Researcher: The target is a phosphoesterase, or one domain of it, from the Asgard archaea: MKIGVISDTHDNLSAVKEAVKIFNEHEVSKILHAGDIISPFVIKEFKASLSPVTFVYGNNDGEILHLKKIIGENGFELAGRFYQDVLAGKRVAMIHGDTPIIQALIKSRMYDIIVSGHTHKRVEEKDGGVLHVNPGEACGYLTGERSICIVDLEKLSVKPIVF

The starting nanobody is: QVQLVESGGGLVQAGDSLRLSCAASGLPFKSYALGWFRQAPGREREFVASIGSDRRTDYGTDSVKGRFAISRDNAKNTMYLQMNSLKPEDTAVYYCAARDLRSYRSGLRYWGQGTQVTVSS

This is the structural model for those sequences.
Amino acid sequence: MKIGVISDTHDNLSAVKEAVKIFNEHEVSKILHAGDIISPFVIKEFKASLSPVTFVYGNNDGEILHLKKIIGENGFELAGRFYQDVLAGKRVAMIHGDTPIIQALIKSRMYDIIVSGHTHKRVEEKDGGVLHVNPGEACGYLTGERSICIVDLEKLSVKPIVF
Amino acid sequence: QVQLVESGGGLVQAGDSLRLSCAASGLPFKSYALGWFRQAPGREREFVASIGSDRRTDYGTDSVKGRFAISRDNAKNTMYLQMNSLKPEDTAVYYCAARDLRSYRSGLRYWGQGTQVTVSS
Repeated sequence: MKIGVISDTHDNLSAVKEAVKIFNEHEVSKILHAGDIISPFVIKEFKASLSPVTFVYGNNDGEILHLKKIIGENGFELAGRFYQDVLAGKRVAMIHGDTPIIQALIKSRMYDIIVSGHTHKRVEEKDGGVLHVNPGEACGYLTGERSICIVDLEKLSVKPIVF
Repeated sequence: QVQLVESGGGLVQAGDSLRLSCAASGLPFKSYALGWFRQAPGREREFVASIGSDRRTDYGTDSVKGRFAISRDNAKNTMYLQMNSLKPEDTAVYYCAARDLRSYRSGLRYWGQGTQVTVSS
């Protein structure tokens, strides 16, 4: 099972459109968006996706009730500030990471993979068998580099994609 | 039961056009995202195009984007792929796919049986 991981889109609609193309090309089973969306226009760009999308809030996401409504109307999921699930037998957690909880989640050993955003920096790190992934920023505004990643959940391997 | 049936494939010459159709039944078509994929012999399946319920489109490569056009007719529960300026490298089995985007936790993607497109040089 491959999942698409994206974060920090910050209303860069052309970057979102290209990311959706990449995720369709890789036939990902699910897309995880780690927050800082920001406007409902980003949600509408995901409508060409052939995969379901689950979002969490980031620190720059305003109008949360409006975002929740638009996400739901477009057939996607908003999990609030924290998402957890079991996907392909792997315990998955996602949080934006604007609070200092990532290390606590890692040390808990409750999860096989933790997805975050917020820092705009790509991360692929393992600690005691727990994989921590940050796809970097999709928007490219802070670093000049637009990135997403594909995660093979069975292998816990990460393919970063700069686009 | 959900069924997707492709039609409109065949043998053509380079530079010709074809229009593929994907007829859907057993699903609320209007609310689904739809797409085309293709697979050439000995190659992995590749993304060609998709169209959302609001008719937003996506295309796999720049070469395809300039030559192919995806569309949908919700009244007929049918998706189309207009393929223009066909090249031998477009030779493949073409598959339609469908997914319900109105499900918060949808895990199901439906596939057709495929239609052969062969482009001779």

How does it sit?

Modeller: All structures and binding effects here are computed, not measured. Numbering is sequential along each chain, without an antibody scheme.

The nanobody's framework residues Phe37 and Phe47 gather around target Leu50, together with its Ser50 and Arg99. CDR2 meets a helical surface carrying target Lys17, Lys21, Asn24, Lys44, Glu45 and Lys47. CDR3 lies along the target loops containing Leu50 to Pro52 and Gly75 to Glu77.

Researcher: What does S50T+R99G do to the nanobody?

Modeller: Ser50 in CDR2 touches target Leu50 and hydrogen-bonds to Asn24 and the Ala48 backbone. Arg99 in CDR3 lies against target Leu50, Ser51 and Pro52, bonding to the Leu50 backbone. The variant is predicted to bind much more weakly and has no reliable pose. Crowding by threonine's methyl or loss of arginine's packing could be responsible.

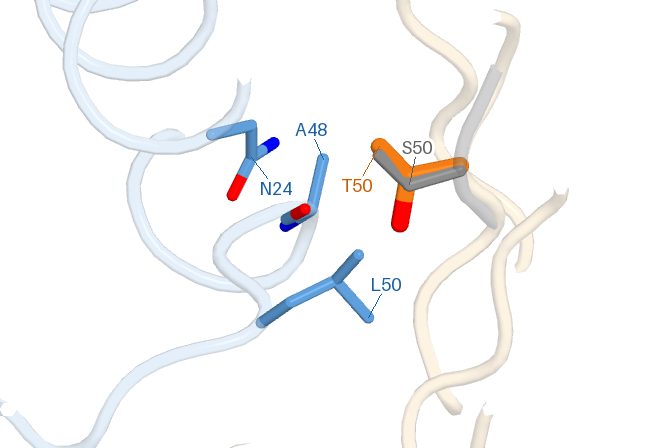
S50T is overlaid on the earlier pose, with the old side chain gray, the new one orange, and target Asn24, Ala48 and Leu50 blue. These views use one predicted model apiece and draw its polar contacts as dashes; a bond that most other predictions lack is treated as absent in the text.

Researcher: And G52S+R99G?

Modeller: Gly52 in CDR2 grazes target Lys47 and Ala48, while Arg99 covers the target's Leu50 loop. This pair is also expected to hurt badly, leaving the placement uncertain. Suspicion falls on the shared R99G, though neither variant isolates it.

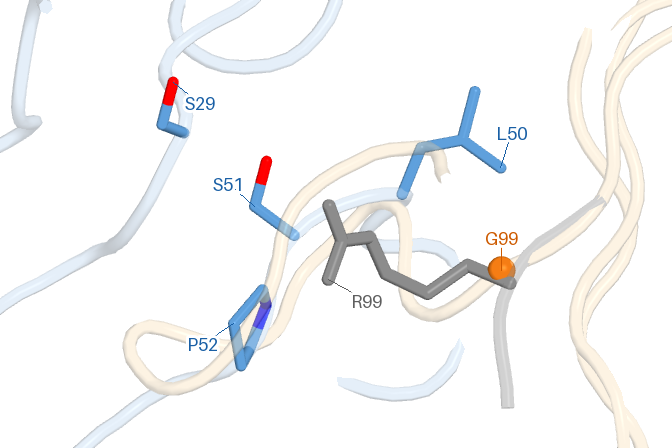
R99G is overlaid on the earlier pose beside target Ser29, Leu50, Ser51 and Pro52.

Researcher: What about L34F+G107L?

Modeller: Leu34 in CDR1 brushes target Leu50, and Gly107 in CDR3 has no lasting contact. The variant is predicted to bind more tightly and becomes the working design. Phe34 remains marginal, but Leu107 reaches target Met1 and Lys30. Leucine suits methionine and lysine's hydrocarbon stem, a plausible source of the gain, although Phe34 may contribute.

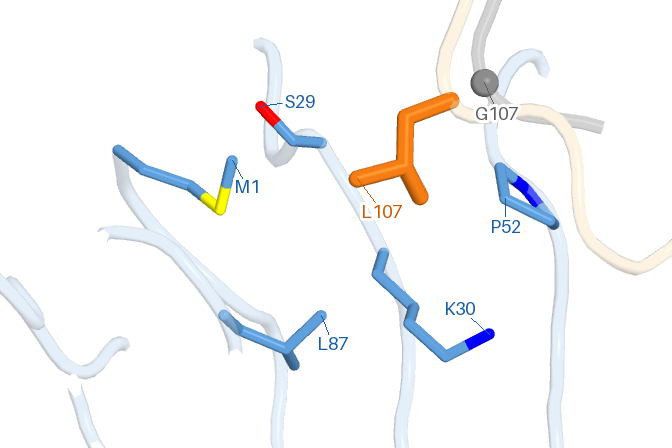
G107L is shown with target Met1, Ser29, Lys30, Pro52 and Leu87.

Researcher: How does D54Y+R105K fare?

Modeller: Asp54 in CDR2 rests against target Lys47, and Arg105 in CDR3 forms a salt bridge with target Glu77. The variant underperforms severely in silico, without a dependable pose. Tyrosine removes a negative charge beside a lysine, and the second mutation shortens a positive side chain, so either may disturb charge pairing.

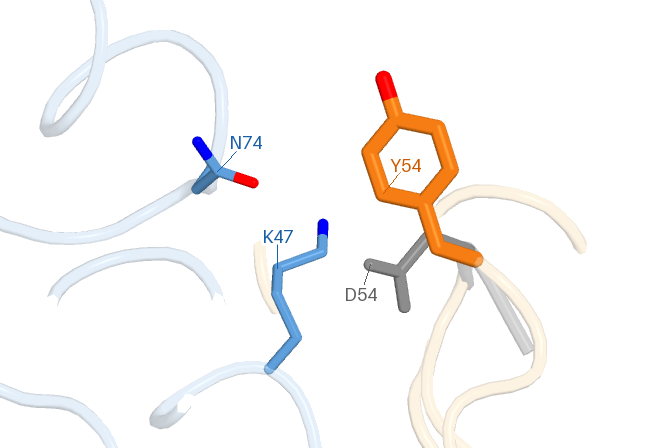
D54Y is overlaid on the earlier pose near target Lys47 and Asn74.

Researcher: What happens with D58L?

Modeller: Asp58 in CDR2 contacts target Lys21 and hydrogen-bonds to its backbone. The mutation is expected to help greatly and joins the working design. Leu58 nestles against target Lys17, Val20 and Ala48, while the nanobody's Thr57 loses its backbone bond to Lys17. Despite the surrounding lysines, this patch apparently rewards nonpolar packing more than those hydrogen bonds.

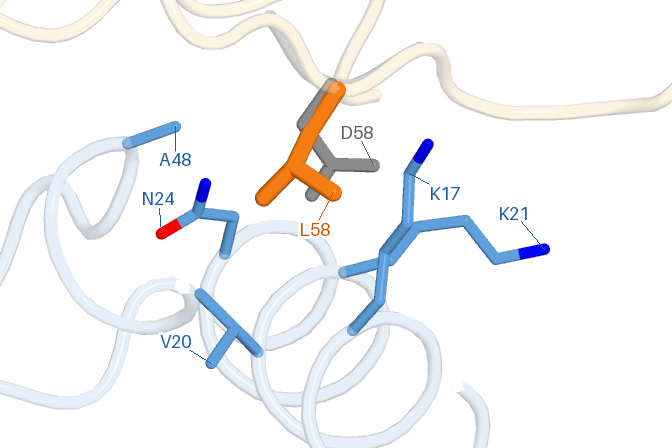
D58L is shown with target Lys17, Val20, Lys21, Asn24 and Ala48.

Researcher: And L58Y+R109A?

Modeller: Leu58 occupies that patch. Arg109 in CDR3 pairs with target Glu27 and hydrogen-bonds to Ser51 and the backbones of Val28 and Leu50. Predicted binding is much weaker, and no trustworthy pose emerges. Alanine cannot maintain that polar network, and tyrosine may fit poorly, but their effects are entangled.

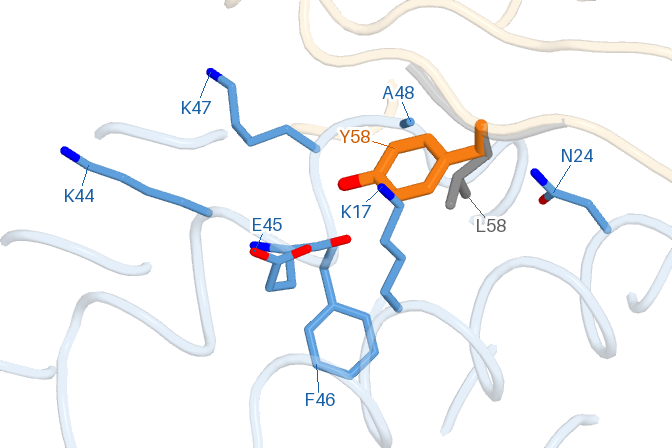
L58Y is overlaid on the earlier pose near target Lys17, Asn24 and Lys44 through Ala48.

Researcher: What does G35N+S50V do?

Modeller: Gly35 in CDR1 just reaches target Leu50, and the nanobody's Ser50 bonds to target Asn24 and Ala48. The pair is expected to hurt greatly, with no clear placement. Valine lacks serine's hydroxyl and, like threonine, branches near the backbone. Space around target Leu50 may be too tight for either mutation.

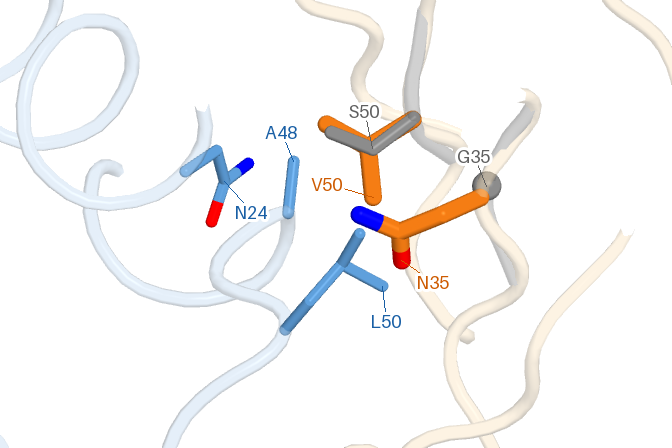
G35N+S50V is overlaid on the earlier pose beside target Asn24, Ala48 and Leu50.

Researcher: How about R56Q+T57M?

Modeller: In CDR2, Arg56 forms a salt bridge with target Glu45 and bonds to the Lys44 backbone, while Thr57 skims target Lys17 and Ala48. Predicted binding is about the same, so the working design stays. Both new residues make only glancing contact, suggesting that the salt bridge adds little, as is common for pairs exposed to water.

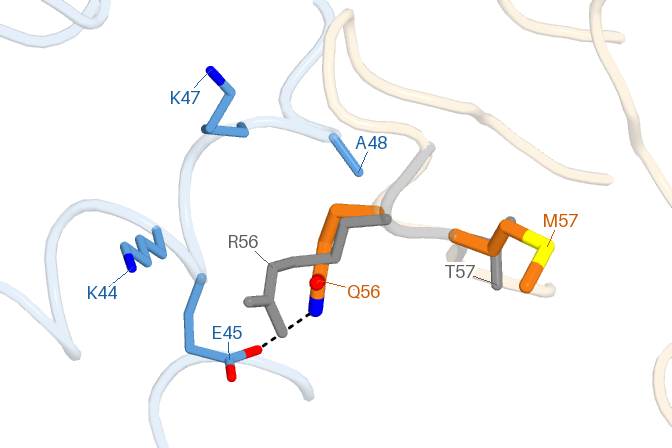
R56Q+T57M is shown with target Lys44, Glu45, Lys47 and Ala48.

Researcher: And A33V+L101G?

Modeller: Ala33 in CDR1 lightly touches target Lys47, Ser49 and Leu50. Leu101 in CDR3 sits loosely by target Lys47, Ser49 and Asn74 through Phe76. The variant outperforms the working design in silico, and both mutations are kept. Val33 now presses against target Ala48, while Gly101 only grazes target Asn74 and Gly75. The gain could reflect added packing, removal of a poorly seated leucine, or both.

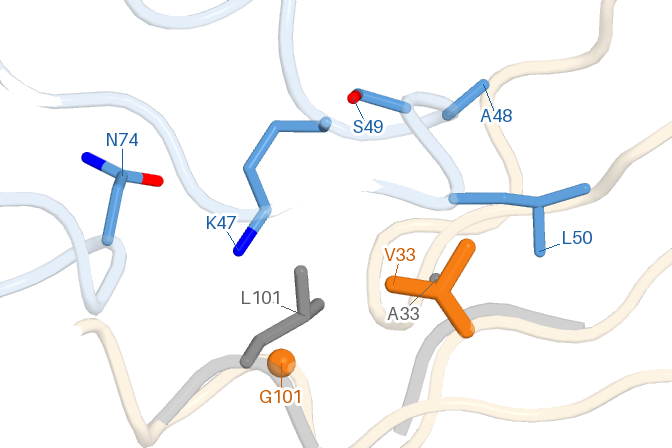
A33V+L101G is shown with target Lys47 through Leu50 and Asn74.

Researcher: What happens with G52S+R56D?

Modeller: Gly52 skims target Lys47 and Ala48, while Arg56 lies against target Lys44 and Lys47 and pairs with Glu45. The prediction is essentially unchanged, and neither mutation is kept. Ser52 contacts target Lys47, and Asp56 forms salt bridges with both lysines. The nanobody's Asp54 gains a bridge too, but its Ser50 and Ser53 lose hydrogen bonds to target Asn24 and Lys47. Gains and losses may cancel on this surface of mixed charge.

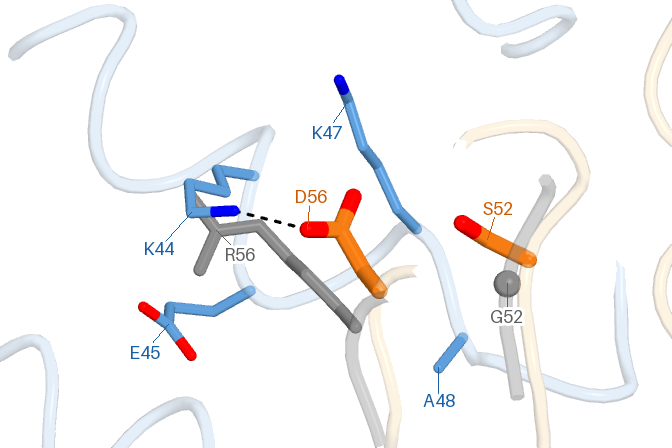
G52S+R56D is shown with target Lys44, Glu45, Lys47 and Ala48.

Researcher: What about R99N?

Modeller: Arg99 stretches along target Leu50, Ser51 and Pro52. With this mutation alone, the nanobody is predicted to bind much more weakly and lacks a reliable pose. Asparagine, like glycine earlier, is shorter and uncharged. Arginine makes no salt bridge with the target, so its long packing surface may be what matters.

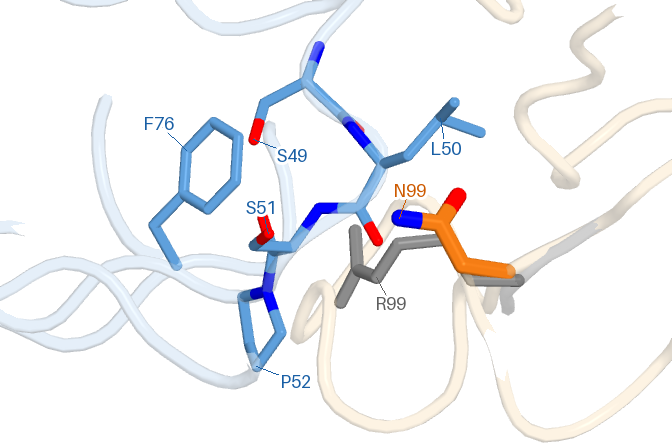
R99N is overlaid on the earlier pose beside target Ser49 through Pro52 and Phe76.

Researcher: How does V33S+G35R fare?

Modeller: Val33 contacts target Ala48, and Gly35 lies at the edge of target Leu50. The variant underperforms heavily in silico, and its placement is unresolved. Serine may surrender nonpolar contact, while arginine may force bulk and charge into a cramped site. Both replacements of Gly35 accompany large losses, though neither appears alone.

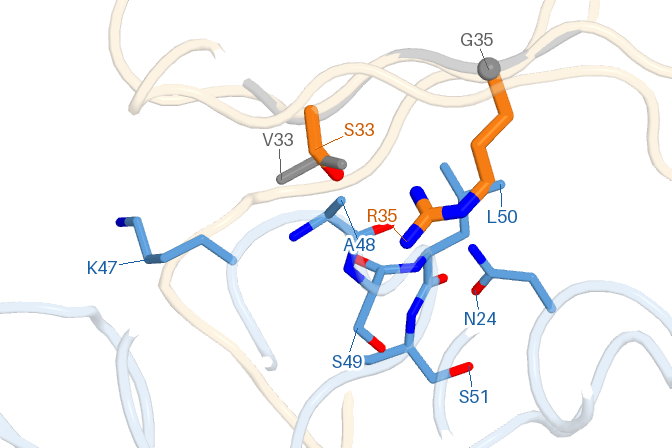
V33S+G35R is overlaid on the earlier pose near target Asn24 and Lys47 through Ser51.

Researcher: And L58Y by itself?

Modeller: Leu58 sits against target Lys17, Val20 and Ala48. The mutation is expected to hurt. Tyr58 keeps those partners and adds hydrogen bonds to target Glu45, while the nanobody's Phe47 loses contact with target Lys21. The ring probably fits less well despite its extra bonds. The loss is milder than with L58Y+R109A, which implicates R109A there, although the working design has since changed.

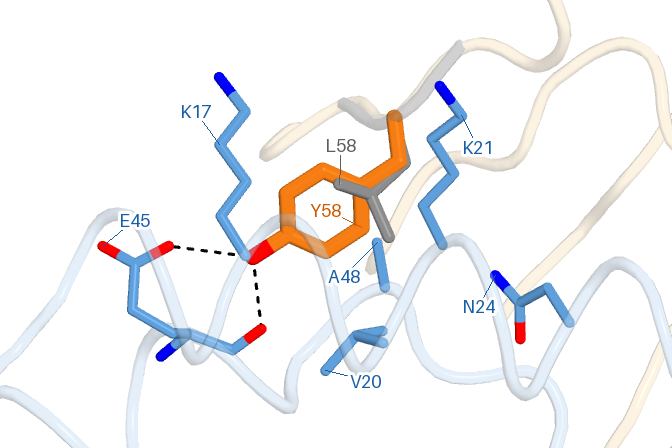
L58Y is shown with target Lys17, Val20, Lys21, Asn24, Glu45 and Ala48.

Researcher: What does F34L+G101Y do?

Modeller: Phe34 brushes target Leu50, and Gly101 skirts target Asn74 and Gly75. This variant is predicted to bind more weakly. Yet Tyr101 settles against target Asn74 and Gly75, and Val33 gains contact with target Leu50, so the contacts do not explain the loss. Phe34 might support the nanobody's fold, or Gly101 might permit a favorable loop shape.

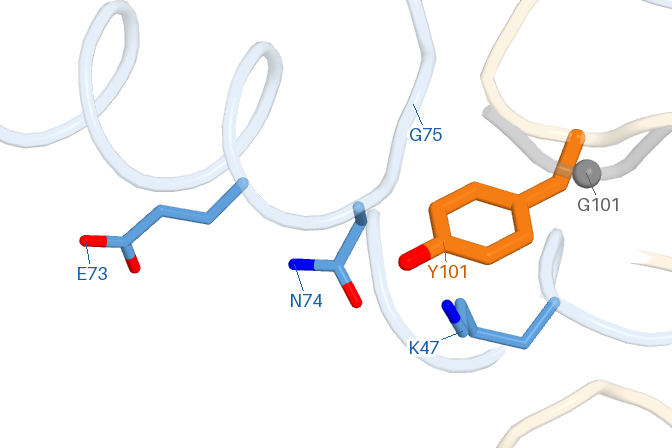
G101Y is shown with target Lys47, Glu73, Asn74 and Gly75.

Researcher: How about A97W+Y104R?

Modeller: In CDR3, Ala97 scarcely meets target Leu50, while Tyr104 lies across target Gly75, Phe76 and Glu77. The pair is expected to hurt badly and yields no dependable pose. Tryptophan may overcrowd the center, or arginine may fail to replace the aromatic packing despite the nearby glutamate.

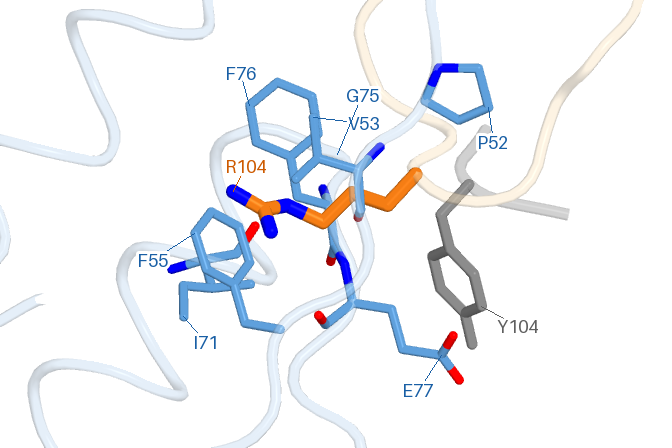
Y104R is overlaid on the earlier pose near target Pro52, Val53, Phe55, Ile71 and Gly75 through Glu77.

Researcher: Which design is best overall?

Modeller: The one carrying A33V+L34F+D58L+L101G+G107L, which has a confidently modelled interface and is predicted to bind much more tightly than the start: QVQLVESGGGLVQAGDSLRLSCAASGLPFKSYVFGWFRQAPGREREFVASIGSDRRTLYGTDSVKGRFAISRDNAKNTMYLQMNSLKPEDTAVYYCAARDGRSYRSLLRYWGQGTQVTVSS

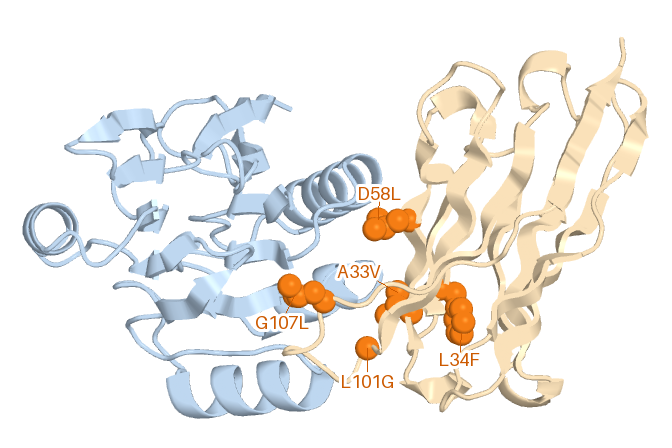
The final complex shows the target in pale blue and the nanobody in pale orange, with changed side chains as orange spheres.

Researcher: What does this target want from a binder?

Modeller: The predictions favor a close fit around target Leu50, supplied by the nanobody's aromatic Phe37 and Phe47, small polar Ser50, long Arg99 and hydrogen-bonding Arg109. They also favor aliphatic side chains on neighboring patches. The clearest case is Leu58 against target Lys17, Val20 and Ala48. Val33 on target Ala48 and Leu107 on target Met1 and Lys30 fit the pattern, though they arrive with Gly101 and Phe34, respectively.

Paired mutations suggest keeping the nanobody's positions 35 and 97 small and retaining its Asp54, Tyr104 and Arg105, while position 56 appears to tolerate different charges. The predictions argue against shortening Arg99 or Arg109, crowding target Leu50, or trading a well-fitted leucine for a larger residue just to add hydrogen bonds.